# A helical minibinder against a CdiI immunity protein

The starting design was an 87-residue minibinder that laid its first two helices against a CdiI immunity protein domain-containing protein from Pseudomonadota, leaving its third helix outside the interface.

Target sequence, possibly a single domain: MSEILEYFFDAYFHQDWREDYASSFKAVEDFAKFESIESKAKLVGALNDLLKKEDLPQNTINKLGGNFKPESEGMEVREWIIRVLEILCR

Starting design: MSSSMRERAEELMERLQELFRRLKALLAKAQRMGREAAKEEIRALLREIVEAADILDAEPTEEDLDAVEETADDVEAAVEELEEELA

A model of the two together, with the target as the first chain:
Amino acid sequence: MSEILEYFFDAYFHQDWREDYASSFKAVEDFAKFESIESKAKLVGALNDLLKKEDLPQNTINKLGGNFKPESEGMEVREWIIRVLEILCR
Amino acid sequence: MSSSMRERAEELMERLQELFRRLKALLAKAQRMGREAAKEEIRALLREIVEAADILDAEPTEEDLDAVEETADDVEAAVEELEEELA
């Protein structure tokens, strides 16, 4: 597991993360605003690596340590990752 | 805004970003340890950081910079105590 993915999901999608953020994208916006340029670049790289996979099961985020399923916000995993990358690359 | 004020705002933003990252790590740790009171305090500190950062993004006055610096000082002291508590 990528060290940056482990940190990202542990810090921003911990068990009670919904007490911190109204949506997954609010968590990503805070990451983009407050984390270092180096960390942001590492997260972008790791997420692009995930997109290279032929299959991304709906529990992909959970297997990475995140307490979030993209279908709870009406998206497939791949769609969610693409939107996260859009936020990180603004 | 003057060049010196812009430089001060940038330095304060970097300081807020560091405190935010330390608080995020502490929150994850407090969650794993089941420390509900610490989690609540950390969330309050995170809100203060976000509010201070918003001030810096909104054409801050010198008074705003002074207030943000005081907030950063107070938050940093609290972070240090939390880091010892959750060590």
């Amino acid at each position: 597991m990528s060290e940056i993915l482990e940190y990202f999901f542990d810090a921003y999608f911990h068990q009670d993360w919904r007490e911190d953020y109204a949506s997954s994208f609010k968590a990503v916006e805070d990451f983009a605003k407050f984390e270092s340029i180096e960390s942001k670049a590492k997260l972008v790289g790791a997420l692009n690596d995930l997109l290279k996979k032929e299959d991304l099961p709906q529990n992909t985020i959970n297997k990475l340590g995140g307490n979030f399923k993209p279908e709870s916000e009406g998206m497939e995993v791949r769609e969610w990752i693409i939107r996260v990358l859009e936020i990180l690359c603004r | 805004m003057s060049s010196s004020m812009r430089e001060r705002a940038e330095e304060l933003m970097e300081r807020l970003q560091e405190l935010f990252r330390r608080l995020k790590a502490l929150l994850a740790k407090a969650q794993r340890m089941g420390r509900e009171a610490a989690k609540e305090e950390i969330r309050a500190l995170l809100r203060e950081i976000v509010e201070a950062a918003d001030i810096l993004d909104a054409e801050p006055t010198e008074e705003d910079l002074d207030a943000v610096e005081e907030t950063a000082d107070d938050v940093e002291a609290a972070v240090e105590e939390l880091e010892e508590e959750l060590a």

The binder's Gln17, Phe20, Val50 and Ala53 gathered around the target's Phe34, while binder Lys24 lay against target Ala11 and Tyr12. Salt bridges joined the binder's Arg32, Lys39 and Arg43 to an acidic stretch of the target (Asp10, Asp16, Glu19 and Asp20), and the binder's Asp54 and Asp57 to target Lys33.

Each mutant was made from, and compared with, the best design up to that point, called the working design. All structures and outcomes described here were computed, and none was measured.

## 1. E76R

Glu76, on the binder's third helix, had no lasting contact with the target. The arginine mutant was far superior by the score and became the working design. Arg76 also stayed out of the interface, although binder Ala28, Gln31 and Arg43 gained packing against target Ala11, His14 and Asp20, respectively. No direct contact explained the improvement; a less negative binder may have suited the acidic target.

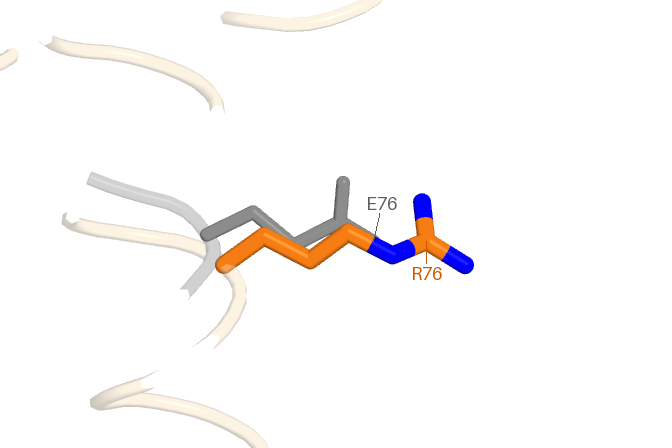
The E76R site, with the old side chain in gray and the new in orange; target residues, blue in the close-ups, are too distant to appear here. The close-ups each come from a single predicted structure, whose polar contacts are dashed; the description keeps to bonds found in a majority of the models.

## 2. R32N

Arg32 of the binder's first helix formed a salt bridge with target Asp10. Asparagine in its place was predicted to weaken binding greatly and was not kept. Asn32 found no stable partner, and binder Lys24 and Ala28 lost contacts as well. The short, neutral amide probably could not replace a charge pair that helped seat this helix.

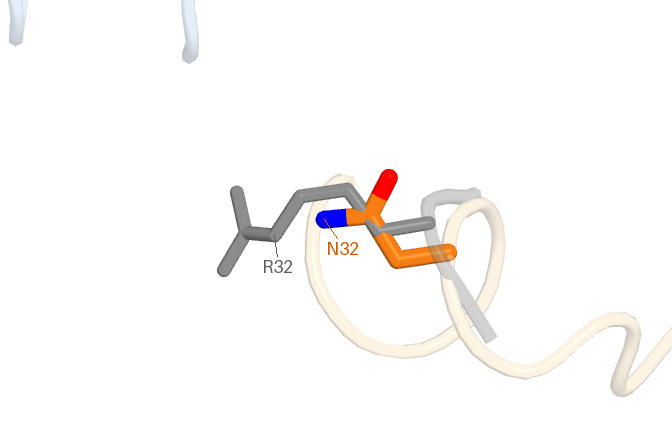
R32N, with the old binder overlaid on the new pose and no target residue near enough to draw.

## 3. Q31E

The binder's Gln31, also in the first helix, rested against target His14. Glutamate was computed to be favorable, and the mutation was carried forward. Glu31 kept that packing and added a hydrogen bond to the backbone of target Gln15. A carboxylate is a strong hydrogen-bond acceptor, which likely suited this loop at little change in size.

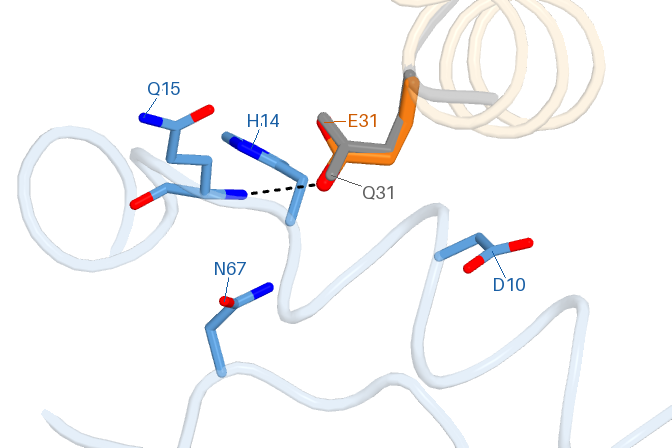
Q31E among target Asp10, His14, Gln15 and Asn67.

## 4. R21E

From the first helix, binder Arg21 hydrogen-bonded to the backbone of target Phe34 and lay against Glu35. Reversing its charge gave a mutant far inferior by the score, so arginine stayed. The mutant could not be placed on the target with confidence. Loss of the hydrogen-bond donor and repulsion from target Glu35 were plausible causes, but remained conjecture.

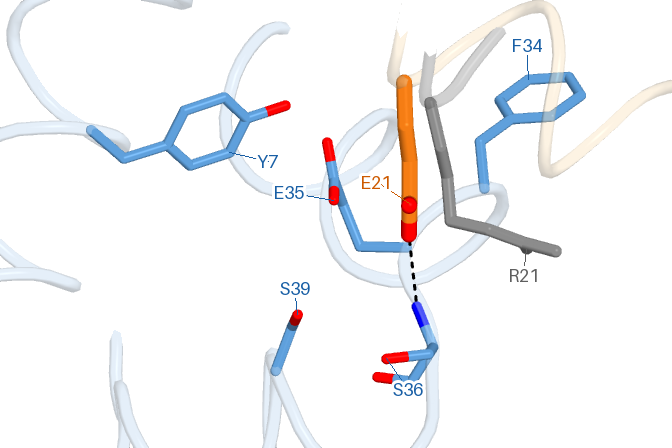
R21E with target Tyr7, Phe34, Glu35, Ser36 and Ser39.

## 5. L27F

Leu27, in the binder's first helix, nestled against target Ala11 and His14. Phenylalanine was computed to be strongly unfavorable and was set aside. Its ring retained only the contact with His14, while binder Glu31 and Arg43 lost theirs with that histidine, and Glu31 lost its bond to the target backbone. The larger side chain seemed to crowd its neighbors off the loop.

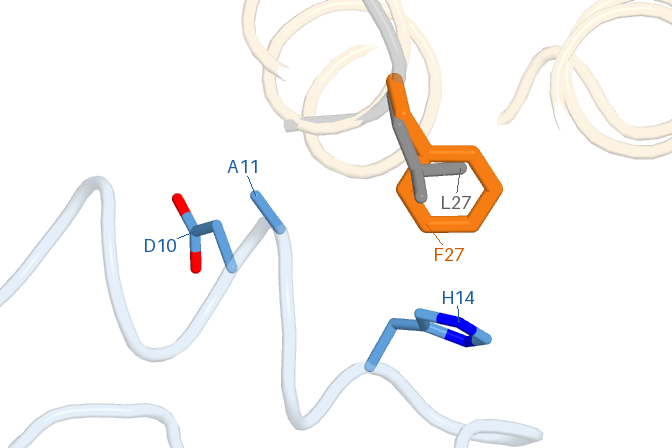
L27F beside target Asp10, Ala11 and His14.

## 6. A28W

The adjacent binder residue, Ala28, fitted against target Tyr7, Asp10 and Ala11. Tryptophan was predicted to weaken binding sharply, and alanine remained. Trp28 touched and hydrogen-bonded to Asp10 alone, and binder Lys24, Leu27 and Glu31 all lost packing. The indole was probably too bulky for so close an approach, whatever its hydrogen bond contributed.

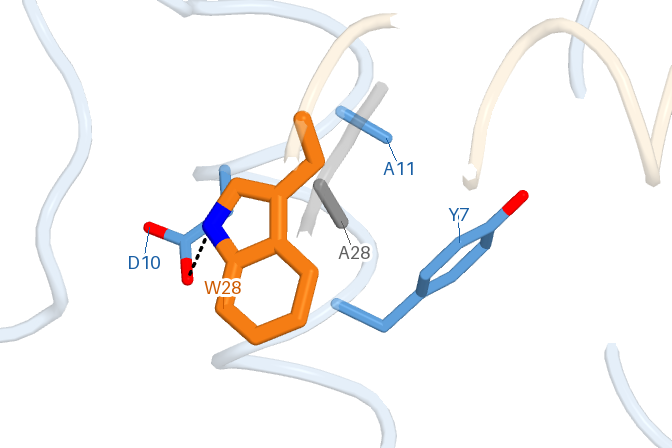
A28W facing target Tyr7, Asp10 and Ala11.

## 7. D57E

On the binder's second helix, Asp57 paired with target Lys33. Lengthening it to glutamate made little difference by the score, and the working design stood. Glu57 preserved the salt bridge and binder Asp54 also engaged Lys33, while binder Leu27 lost touch with target Ala11. The flexible lysine could apparently accommodate either acid.

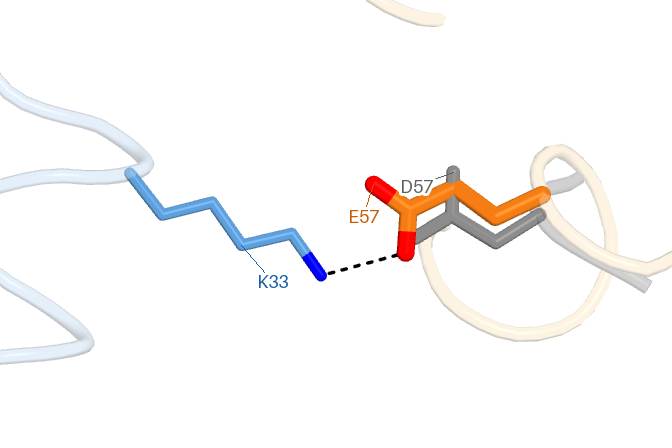
D57E and target Lys33.

## 8. L27K

Binder Leu27, the nonpolar partner of target Ala11 and His14, was next changed to lysine. This mutant was markedly inferior by the score and was dropped. Lys27 hydrogen-bonded to His14 and formed a salt bridge with target Asp20, but binder Lys24 and Ala28 lost packing around target Tyr7. As with phenylalanine, the contact with Ala11 vanished, suggesting that leucine's fit mattered more than added polar bonds.

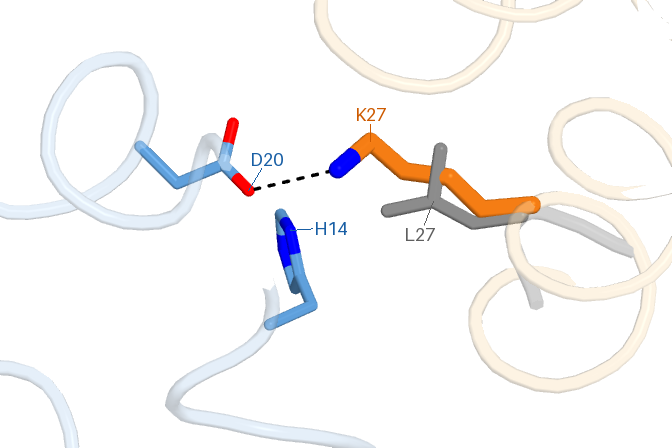
L27K with target His14 and Asp20, the old binder overlaid on the new pose.

## 9. R43L

Arg43 of the binder's second helix leaned on target His14 and Asp20 and formed salt bridges with Glu19 and Asp20. Leucine was computed to be unfavorable and was not adopted. Leu43 still met His14, but a hydrocarbon cannot pair with acids, and the missing salt bridges were the likely cost.

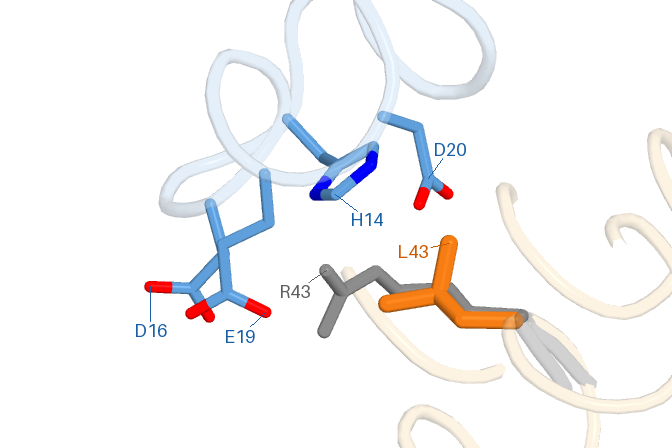
R43L amid target His14, Asp16, Glu19 and Asp20.

## 10. E40D

Binder Glu40, in the second helix, sat near the like charges of target Asp16 and Glu19. With aspartate, predicted binding was essentially unchanged, so glutamate was retained. The shorter Asp40 had no persistent contact with the target. Any repulsion relieved by withdrawing the charge was presumably small.

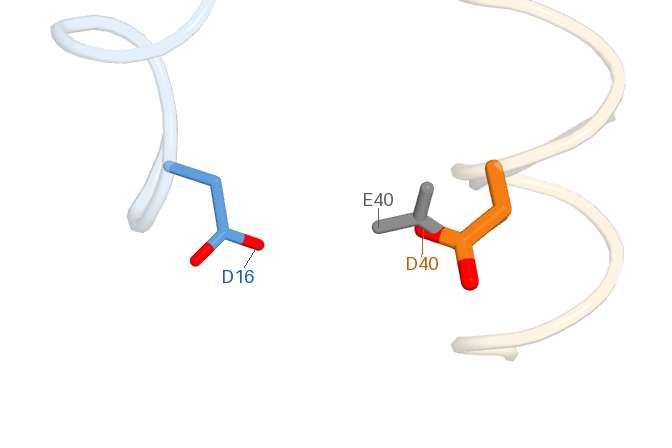
E40D near target Asp16.

## 11. A28L

Leucine replaced binder Ala28, whose methyl group faced target Tyr7, Asp10 and Ala11. The mutation was predicted to weaken binding and went no further. Leu28 kept the same partners, yet binder Lys24 lost its packing with target Tyr7 and its hydrogen bond to Tyr21, and binder Leu27 parted from target Ala11. Together with the tryptophan result, this suggested that bulk here came at the neighbors' expense.

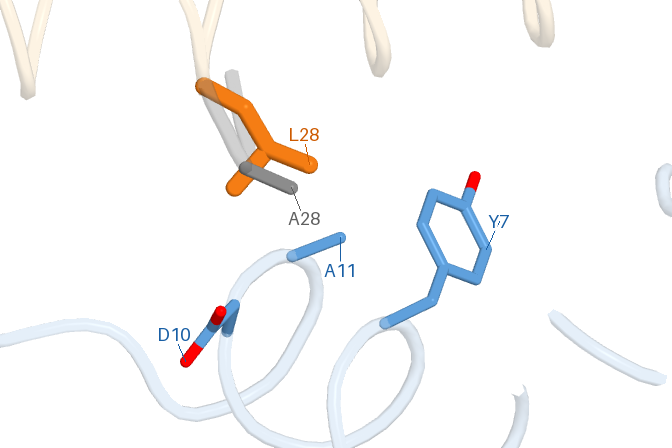
A28L facing target Tyr7, Asp10 and Ala11.

## 12. K39Y

In the working design, Lys39 of the second helix now only grazed target Gln15 and Asp16. Tyrosine was predicted to strengthen binding, and it joined E76R+Q31E in the working design. Tyr39 lay across target His14, Gln15 and Asp16, hydrogen-bonding to His14 and to both the side chain and backbone of Asp16. Binder Arg43 also gained a salt bridge to Asp16. A broad ring with a polar tip appeared to match this loop well enough to outweigh some packing lost by binder Leu27 and Ala28.

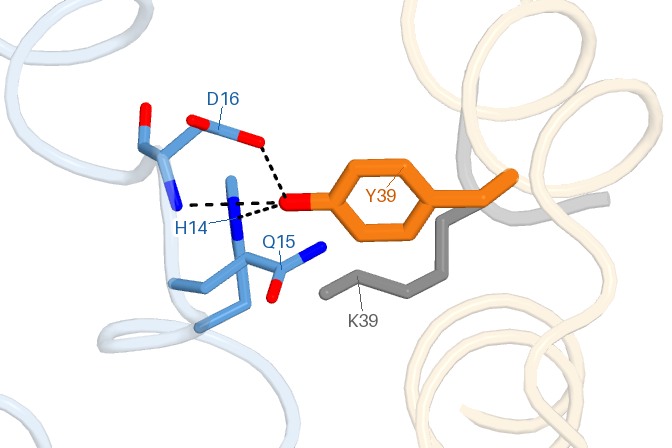
K39Y alongside target His14, Gln15 and Asp16.

## 13. E40R

The binder's Glu40 still lay close to the negative charge of target Asp16. A switch to arginine was computed to be roughly neutral and was not taken up. Arg40 formed no salt bridge or other lasting contact. Since neither shortening nor charge reversal mattered, this position seemed peripheral.

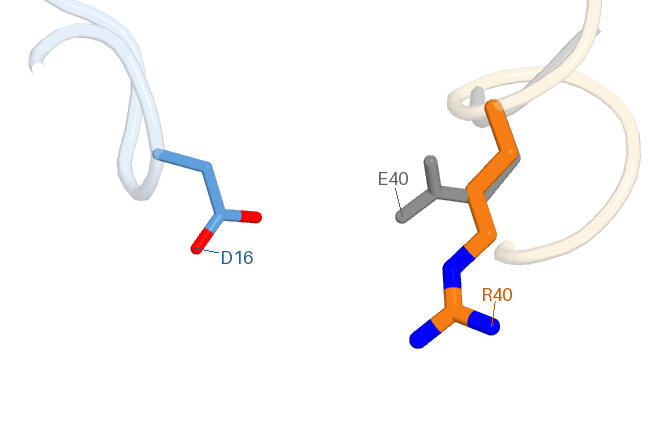
E40R near target Asp16.

## 14. Q17E

Gln17, in the binder's first helix, touched target Phe34 and hydrogen-bonded to the backbone of Lys33. The glutamate mutant was about level by the score, leaving the working design as it was. Glu17 stayed against Phe34 without the hydrogen bond, and binder Ile49 lost contact with that ring. The bond therefore appeared to contribute little.

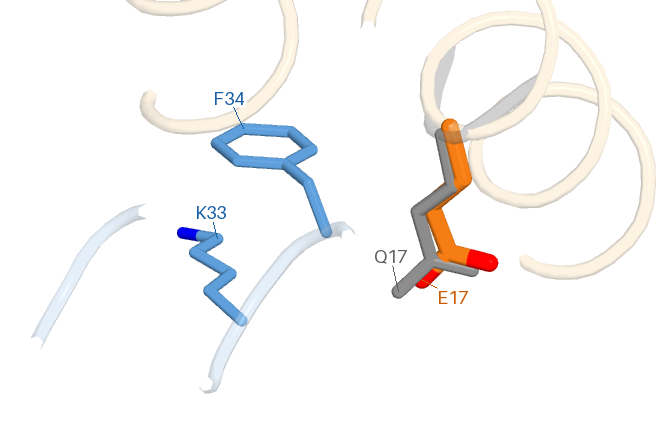
Q17E with target Lys33 and Phe34.

## 15. Y39E

Binder Tyr39 covered the target loop from His14 to Asp16. Exchanging it for glutamate was computed to be highly unfavorable, and tyrosine was kept. Glu39 made none of the ring's contacts and set a negative charge beside target Asp16, as binder Glu31 now did too. Binder Arg43 also came away from target His14. Lost packing and added repulsion probably acted together.

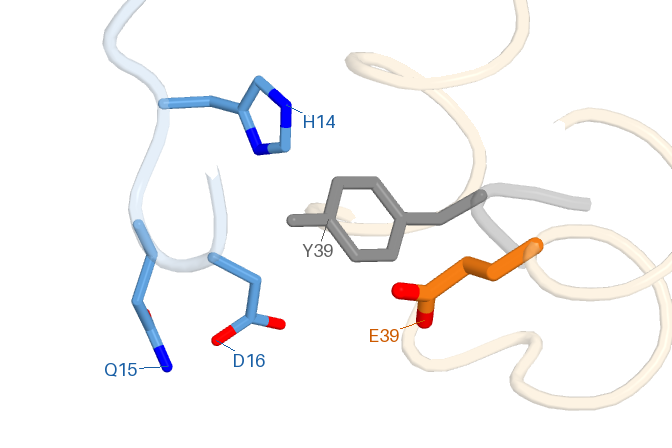
Y39E alongside target His14, Gln15 and Asp16.

## 16. E36S

Glu36, early in the binder's second helix, merely brushed target Gln15. Serine left predicted binding about where it was and was not carried forward. Ser36 made no consistent contact, so the glancing one it replaced had probably been worth little.

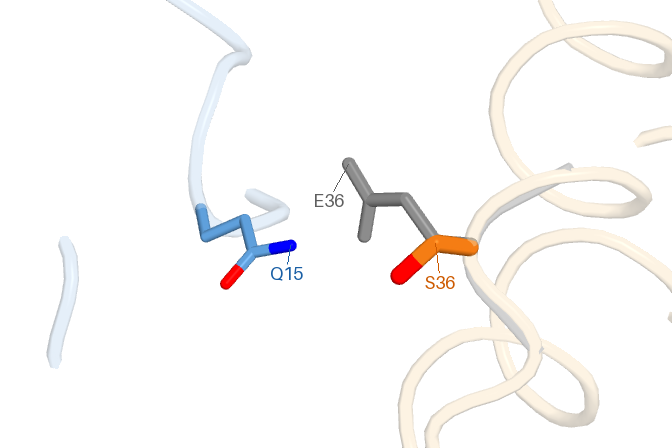
E36S and target Gln15.

## 17. A25M

On the binder's first helix, Ala25 scarcely reached target Tyr7. Methionine was neither clearly superior nor inferior by the score, and alanine stayed. Met25 did settle against Tyr7, but the gain may have been offset by the cost of ordering a flexible side chain.

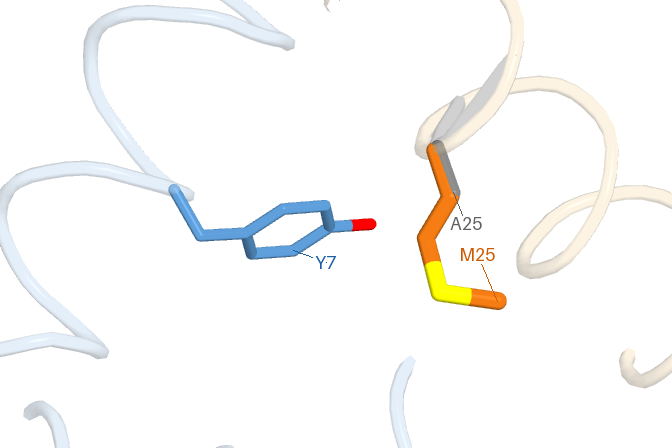
A25M beside target Tyr7.

## 18. R43V

Binder Arg43 by now formed salt bridges with target Asp16, Glu19 and Asp20 while resting on His14. Valine was predicted to weaken binding severely and was rejected. Val43 only skimmed His14 and Asp20, and binder Ile49 lost contact with target Phe34. Like leucine, valine lacked the positive charge, and it was probably also too short to pack well against the histidine.

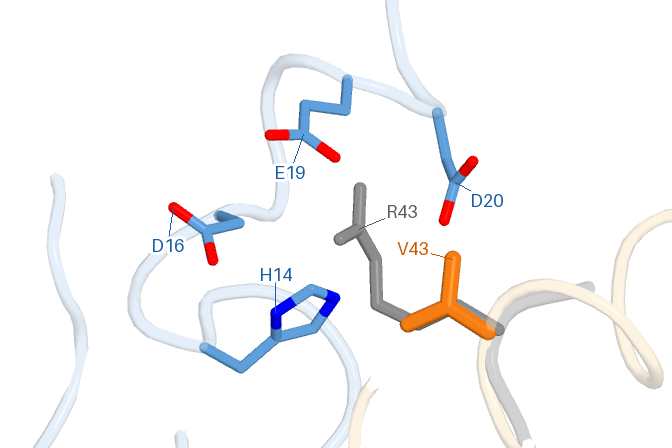
R43V amid target His14, Asp16, Glu19 and Asp20.

## The final design and what the target favored

The best design overall was E76R+Q31E+K39Y. It was far superior to the starting design by the score, and its interface was predicted with confidence.

Final design: MSSSMRERAEELMERLQELFRRLKALLAKAERMGREAAYEEIRALLREIVEAADILDAEPTEEDLDAVEETADDVRAAVEELEEELA

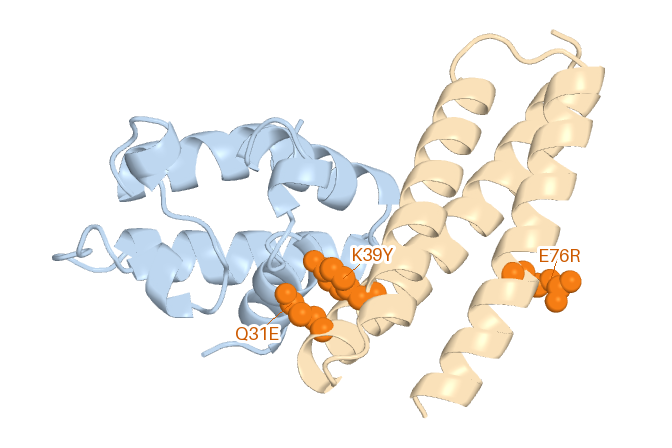
The whole final complex, with the target in pale blue, the binder in pale orange and the side chains that differ from the start as orange spheres.

The predictions favored a binder that closely complemented the target from His14 to Asp20. On the binder, this meant tyrosine at 39 to cover and hydrogen-bond to the loop, glutamate at 31 to accept a backbone hydrogen bond, and a long, positive arginine at 43 to meet the acids. Arginine was also preferred at 21, beside target Glu35, and at 32, although that residue's salt bridge with target Asp10 was absent from the final interface. Arginine at 76 helped without touching the target.

Close packing favored leucine at binder position 27 and a small alanine at 28. The binder's Phe20, Ile49, Val50 and Ala53 formed a nonpolar seat for target Phe34, and its Lys24 lay among target Tyr7, Ala11, Tyr12 and Tyr21, though none of these binder residues was varied. Binder positions 17, 25, 36, 40 and 57 tolerated the mutations tried, without gain. The changes to avoid in the binder, according to the predictions, were bulk at 28, an aromatic ring or positive charge at 27, an acid at 21 or 39, and a shorter, neutral side chain at 32 or 43.